A nanobody against a bacterial molybdopterin synthase sulfur carrier subunit

Proline rings and leucines offer a binder greasy surface but no side-chain hydrogen bonds, while charged residues are costly to bury without a partner. This site on the bacterial molybdopterin synthase sulfur carrier subunit presented both: a proline-rich helical stretch, with lysine, aspartate and arginine nearby. All structures and outcomes here were computed, and no affinity was measured.

Target sequence: MSIITVKIPTPLRPLTAGQAEVKIEGATVGEVLRKMDSQFKGFGDRVLDDGQTVKRFINVFVNEDNIRDKKELDTELKNGDTISILPSIAGGKLATKRHKIYKKFL

Starting nanobody: QVQLQESGGGLVQAGGSLRLSCAASGSSVSKNVMTWYRQAPGKQREWVATMVDPDRLLYASSVEGRFTLSRDNAKNTVYLQMNSLKPEDTAVYYCNLLEDMSQYWGQGTQVTVSS

Computed backbone of the complex, before any changes:
């Protein structure tokens, strides 16, 4: 099992009792997000649709890569990976790489 | 256009109680995450309490057992009942509504607790 850092954007920090980062053990993005919901009740309802897919106004990154370009919730994780949960950027296209414009949400 | 208006602040002696209100318009308190923050002079804004829904209430350890969240859906209003107030609770209290990833803030209400 890999130790993962989940970075919580400012708007969602009330759901994690004000925490900006949470360490979670998990092998896939889905497993980690499900554990986050178990630990912080209400987290899943704000990030996932029915526990199955990431909401359209949210992007989830493993390190610099958007999971929408990988296996989505089945995306595999390595020890020390970082999951970032960020808003979808306006402009007609989903962000494919995490970049500095997201800094205001971290 | 979401607007939030806090009220109920004031001057109170230590050990006293106050109830803050946050009335919302342009969005529903029952469908969104409602949070109270506070900010004392010279300090960073501090998370106080969050209502995810009526069954999922979260409190900062510094206020747990003394502060209680509730809401009135018909008035579209969230309340923060503050009991056993301490001088350390002195701050401007802000209401926050989270709709998806958009945050909306009220203007704040001053709470001053004298010893």
């Amino acid at each position: 099992m890999s130790i993962i850092t989940v970075k919580i954007p400012t708007p969602l920090r009330p759901l994690t009792a004000g925490q900006a980062e949470v360490k979670i053990e998990g092998a896939t993005v889905g497993e980690v997000l499900r554990k986050m919901d178990s630990q912080f009740k209400g987290f899943g309802d704000r990030v996932l649709d029915d526990g199955q897919t990431v909401k359209r106004f949210i992007n989830v990154f493993v390190n610099e890569d958007n999971i929408r370009d990988k296996k989505e919730l089945d995306t595999e994780l390595k020890n020390g990976d970082t999951i970032s949960i960020l808003p979808s950027i306006a402009g007609g296209k989903l962000a494919t790489k995490r970049h500095k414009i997201y800094k205001k949400f971290l | 256009q979401v607007q939030l208006q806090e009220s109920g602040g004031g001057l109170v002696q230590a050990g006293g109680s106050l109830r803050l209100s946050c009335a919302a318009s342009g969005s529903s308190v029952s469908k969104n995450v409602m949070t109270w923050y506070r900010q004392a002079p010279g300090k960073q804004r501090e998370w106080v309490a969050t209502m995810v829904d009526p069954d999922r209430l979260l409190y900062a350890s510094s206020v747990e057992g003394r502060f209680t969240l509730s809401r009135d859906n018909a008035k579209n209003t969230v309340y923060l009942q503050m009991n056993s107030l301490k001088p350390e609770d002195t701050a401007v209290y802000y209401c926050n509504l989270l709709e998806d990833m958009s945050q909306y803030w009220g203007q704040g209400t001053q709470v001053t607790v004298s010893s």

Numbering runs sequentially along each chain, without an antibody scheme. At the start, the binder's CDR3 met target P11 and its surroundings, while CDR1, CDR2 and framework W47 covered target P14 and L15. Each mutant carried replacements in the binder and was compared with the best design so far.

K31L with M101F was expected to hurt. Binder K31 had only grazed target R46, but M101 had nestled among target P9, P11, L12, F57, I58 and P87. A rigid ring may fit there less well than flexible methionine, although the mutant could not be placed reliably and either replacement could have been responsible.

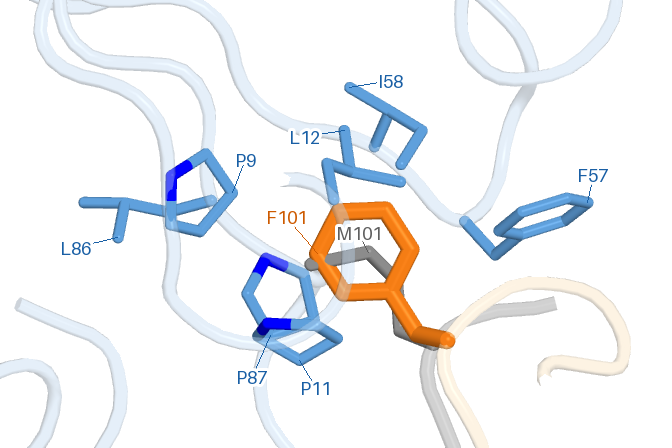
M101F near target P11, F57, I58 and P87, with the old side chain gray, the new one orange and target residues blue. Throughout, dashed lines are the polar contacts of just the one model drawn; a bond that most other predictions lack is treated as absent in the text.

T50R with D100T was predicted to hurt badly. Binder T50 had rested on target P14, and D100 on target F57. No dependable binding mode emerged; plausibly, a long, charged arginine had no room against the proline.

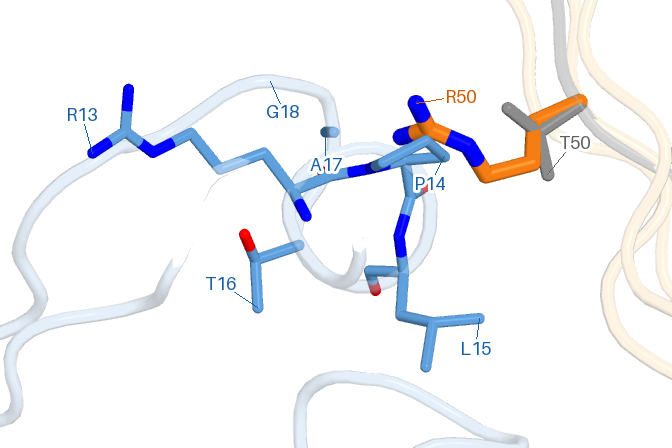
T50R laid onto the earlier pose, near target R13, P14 and L15.

Q103M was expected to help, and it was carried forward. The CDR3 glutamine had touched target P11, and methionine kept that contact while also reaching target T10. Trading a polar amide for a thioether probably suited this largely nonpolar surface.

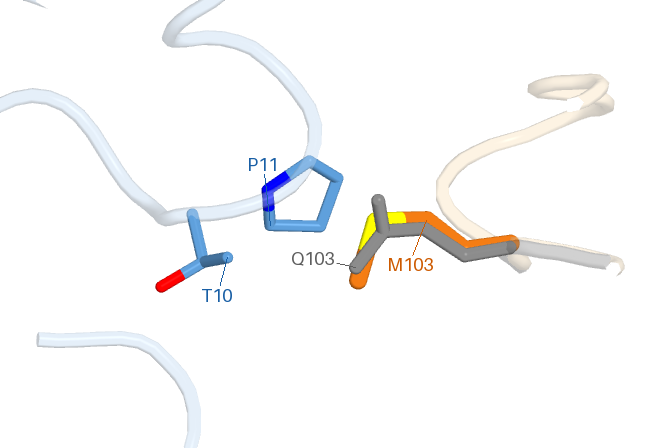
Q103M beside target T10 and P11.

For R56H, the prediction was a large loss. The CDR2 arginine had lain against target K41, and with histidine the complex was too uncertain to show what took the place of that contact.

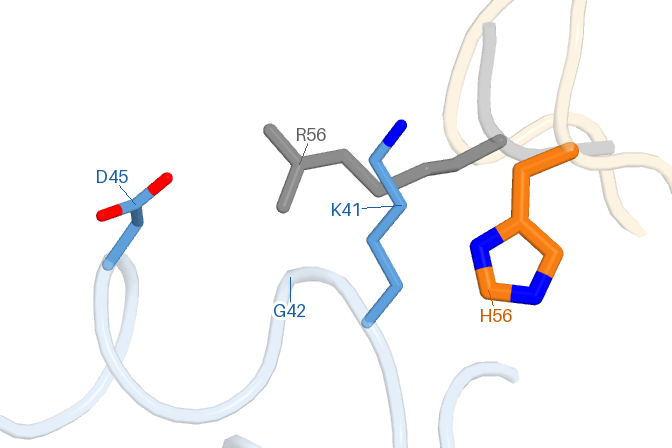
R56H near target K41, G42 and D45.

T50G with R56K was expected to hurt considerably. Glycine removed the side chain that had met target P14, while lysine kept the positive charge beside target K41. Charge alone evidently did not protect this pair, but without a trustworthy model the blame could not be divided.

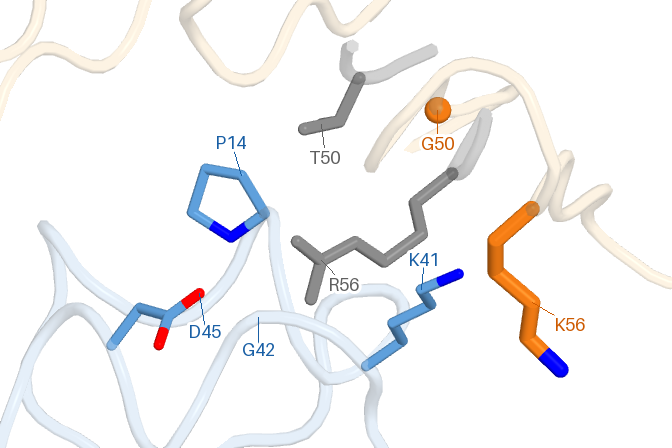
R56K and T50G with target P14, K41, G42 and D45.

K31M, in CDR1, was predicted to do substantial harm. The lysine had made only glancing contact with target R46, and the mutant's position was unresolved, so the contacts did not explain the loss.

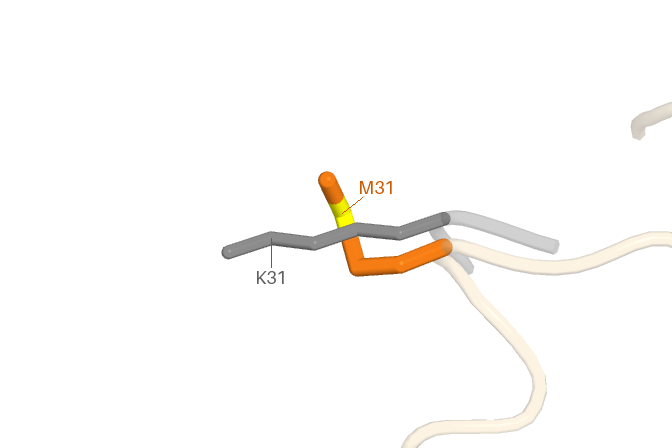
K31M, with no target residue close enough to be drawn.

N32S with L58F was expected to hurt a great deal. Binder N32 had skimmed target R46, whereas binder L58 had leaned on target L15. A bulkier ring might have spoiled that leucine pairing, though there was no convincing complex in which to check.

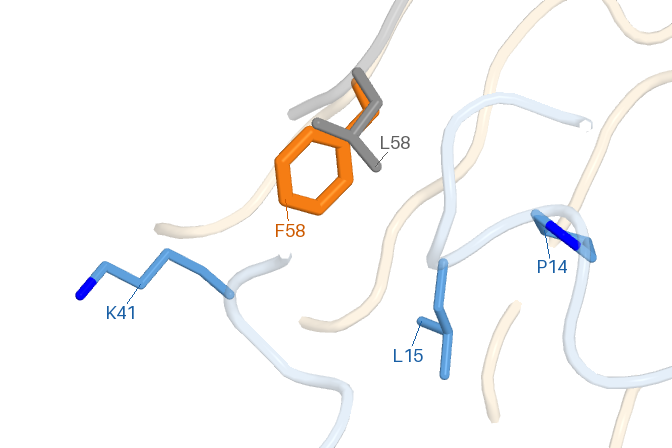
L58F near target P14, L15 and K41.

Combining N32D and R56G was predicted to hurt. The aspartate made no stable contact, despite the asparagine having been near target R46. Glycine gave up target K41 and, as the binder shifted, just brushed I101 near the target's C-terminus. Losing the side chain at 56 may have loosened that edge of the interface.

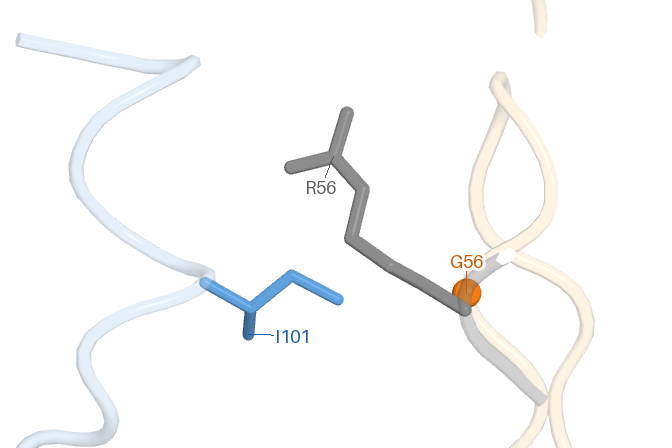
R56G near target I101, with the old binder laid onto the new pose.

T50S with E99Q was expected to help, and both replacements were kept. Serine still lay against target P14 and now also hydrogen-bonded to its backbone, perhaps because dropping the methyl group let the hydroxyl turn. Binder residue 99 had no persistent target contact before or after, but removing its charge could also have contributed.

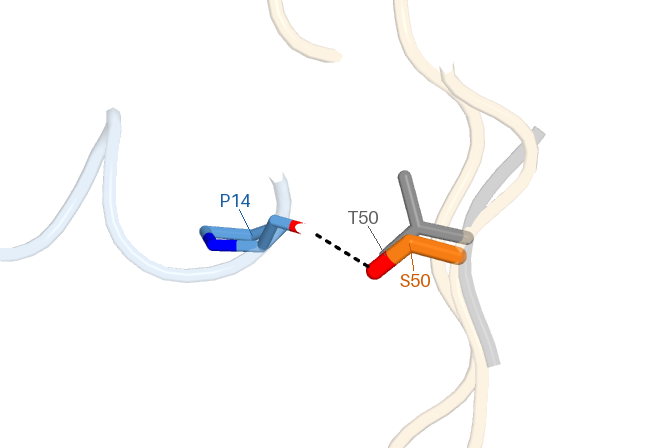
T50S beside target P14.

The pair R56H and L98T came out as likely to hurt. Binder R56 had by then been touching target F40 and K41, and histidine retained only K41. Threonine still met target P11, but presumably offered the ring less nonpolar surface than leucine had.

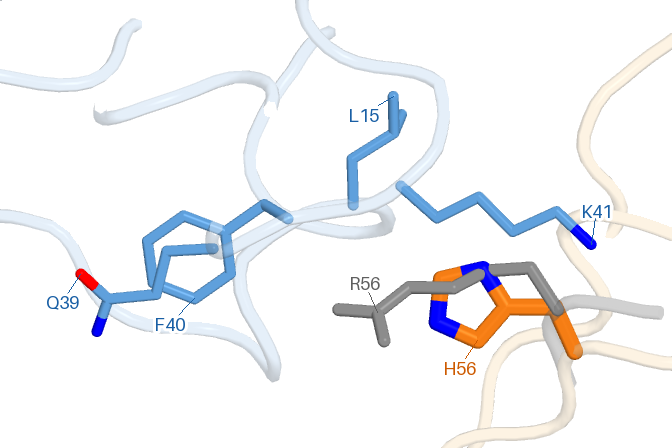
R56H with target L15, Q39, F40 and K41.

S50R with L98T was expected to hurt severely. It removed the hydroxyl bonded to target P14 and shortened the side chain on target P11, and no credible arrangement was found. Both mutants with arginine at 50 had now fared very poorly, consistent with crowding, though neither tested it alone.

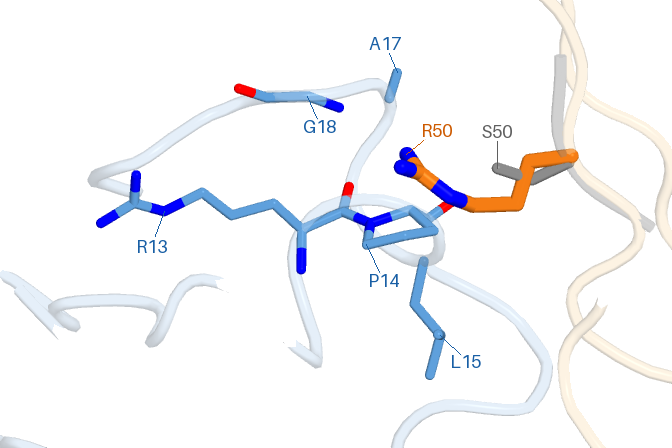
S50R laid onto the earlier pose, near target R13, P14 and L15.

N32Q with V33S was predicted to hurt. Glutamine lost the faint contact with target R46; serine hydrogen-bonded to that arginine but gave up valine's contact with target L15. Elsewhere, binder Y37 bonded to the target T10 backbone and binder W47 reached target P14. However, binder T35 left P14, S50 lost its hydrogen bond, and R56 left target F40 and sat close to the like charge of target K41. The new polar bonds apparently did not repay these losses.

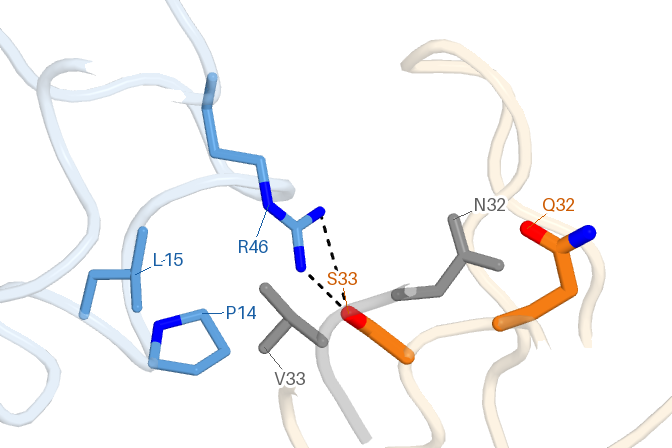
V33S and N32Q with target P14, L15 and R46.

V52I with P54G was expected to help, and this became the best design so far. Isoleucine stayed on target L15 with an extra carbon, while position 54 remained out of steady contact. Between them, binder D53 gained a salt bridge to target R46, at the price of approaching the negative target D45. Glycine may have freed CDR2 to make that bridge, but neither replacement was tested alone.

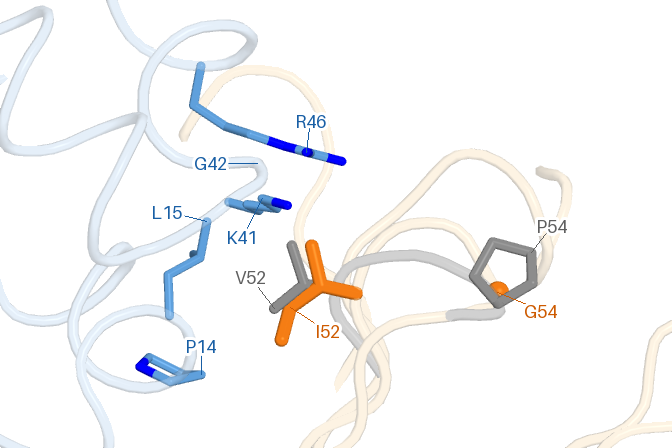
V52I and P54G with target P14, L15, K41, G42 and R46.

With D53G and D100S, the expected harm was large. Glycine relieved the repulsion from target D45 but forfeited the salt bridge to target R46. Serine touched target F57, which binder D100 had stopped doing, while binder V33 gained target R46 and binder M103 regained target T10. The net loss suggested that the bridge was worth more than these contacts.

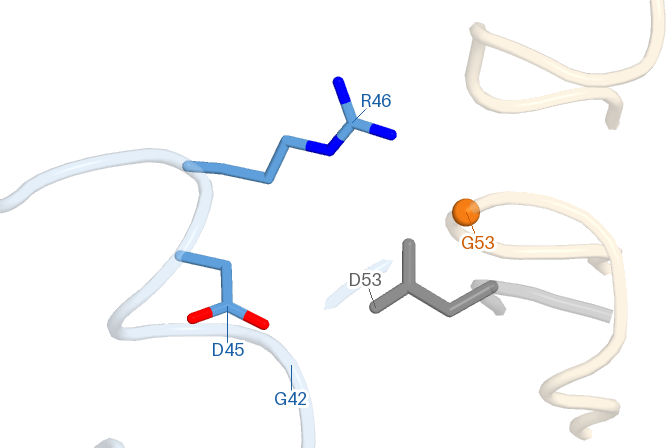
D53G near target G42, D45 and R46.

T35V was predicted to make little difference and was not kept. Valine sat on target P14 as the similarly shaped threonine had, and binder W47 also reached that proline. The hydroxyl at 35 therefore seemed dispensable.

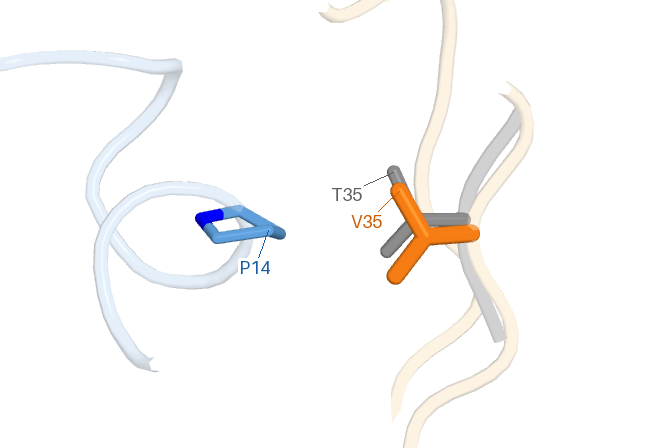
T35V beside target P14.

K31Y with M101V was expected to hurt greatly. Tyrosine, like lysine, only grazed target R46. Valine touched target F57 and P87 but lost methionine's contacts with target P11, L12 and I58, suggesting that it was too short. Binder L58 also left target L15, although M103 picked up target T10. Since a replacement at 31 had been very damaging alone, valine could not take all the blame.

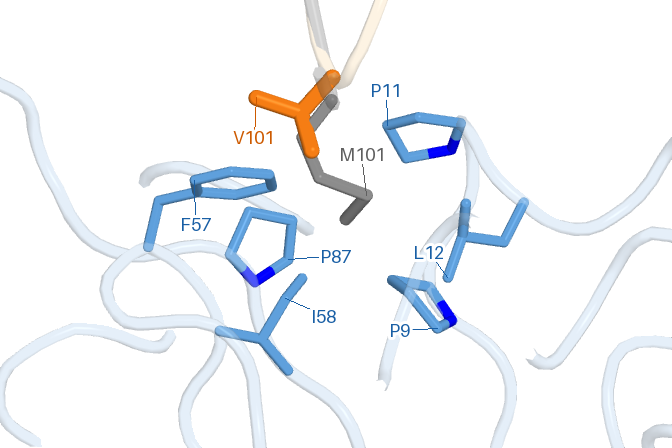
M101V among target P9, P11, L12, F57, I58 and P87.

D100P with M103I was predicted to be a major setback. Binder D100 had lacked a lasting contact, while M103 had rested on target P11. Proline and a branched side chain might have distorted CDR3, but the mutant's placement was too doubtful to say.

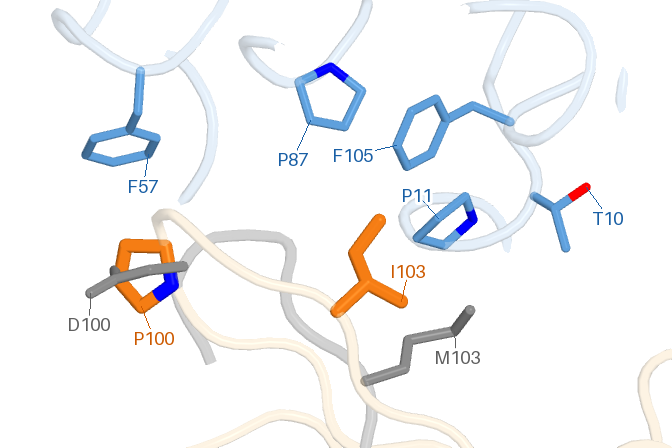
M103I and D100P with target T10, P11, F57, P87 and F105.

T35W was expected to hurt markedly. Tryptophan still contacted target P14, so no lost partner explained the result. Given that threonine and valine had performed alike, the indole was probably too bulky.

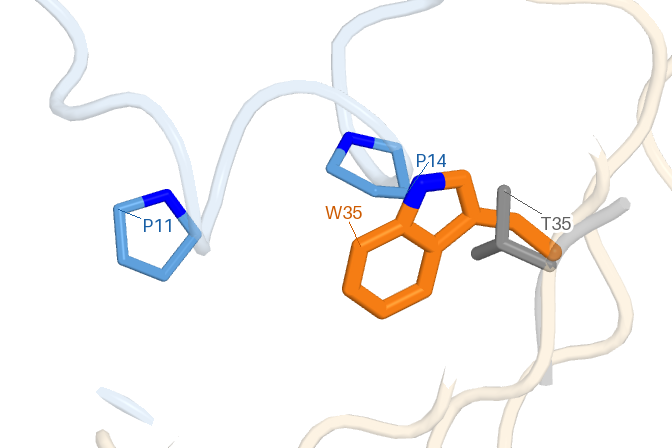
T35W near target P11 and P14.

R56H, made alone on this later background, was expected to help and was retained. Arginine had been touching target F40 and hydrogen-bonding to the backbones of target L15 and K41; histidine simply lay against K41. The contacts did not explain the gain. Because the same replacement had been very unfavorable earlier, its value seemed to depend on the intervening changes, perhaps those in CDR2.

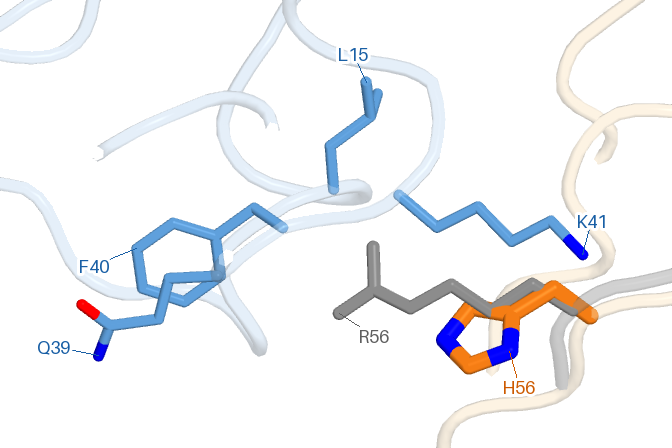
R56H alongside target L15, Q39, F40 and K41.

That mutant was the best overall, carrying T50S, V52I, P54G, R56H, E99Q and Q103M. It was predicted to be far better than the start, with a confidently modelled interface.

Final nanobody: QVQLQESGGGLVQAGGSLRLSCAASGSSVSKNVMTWYRQAPGKQREWVASMIDGDHLLYASSVEGRFTLSRDNAKNTVYLQMNSLKPEDTAVYYCNLLQDMSMYWGQGTQVTVSS

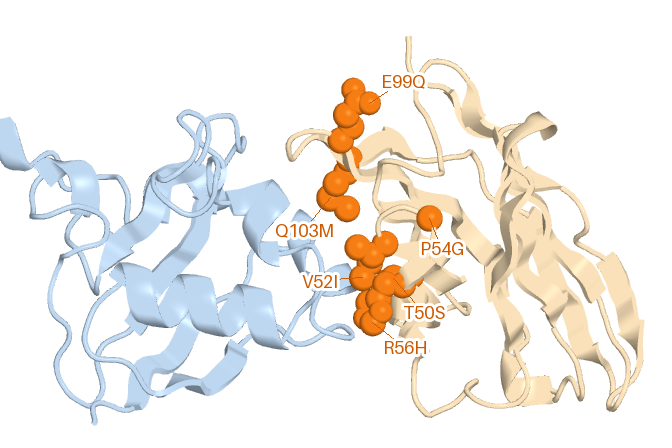
The final complex, with the target pale blue, the binder pale orange and side chains that differ from the start as orange spheres.

Taken together, the predictions favored flexible nonpolar side chains around target P11: binder M101 reaching on to target L12, F57, I58 and P87, M103 also covering target T10, and L98 alongside. Against target P14 they favored small residues, threonine or valine at binder 35 and a serine at 50 that could bond to the backbone. Target L15 was best served by the aliphatic binder residues V33, I52 and L58, with binder W47 covering target A17 and G18. At the charged edge, the favored design paired binder D53 with target R46 and set binder H56 against target K41, the latter helping only in the later background.

The predictions argued against tryptophan at binder 35 and, for unclear reasons, against replacing binder K31. Less certainly, because the evidence came from paired replacements, they disfavored arginine at 50, a ring or short branched side chain at 101, polar residues at 33 and 98, and giving up the salt bridge from 53.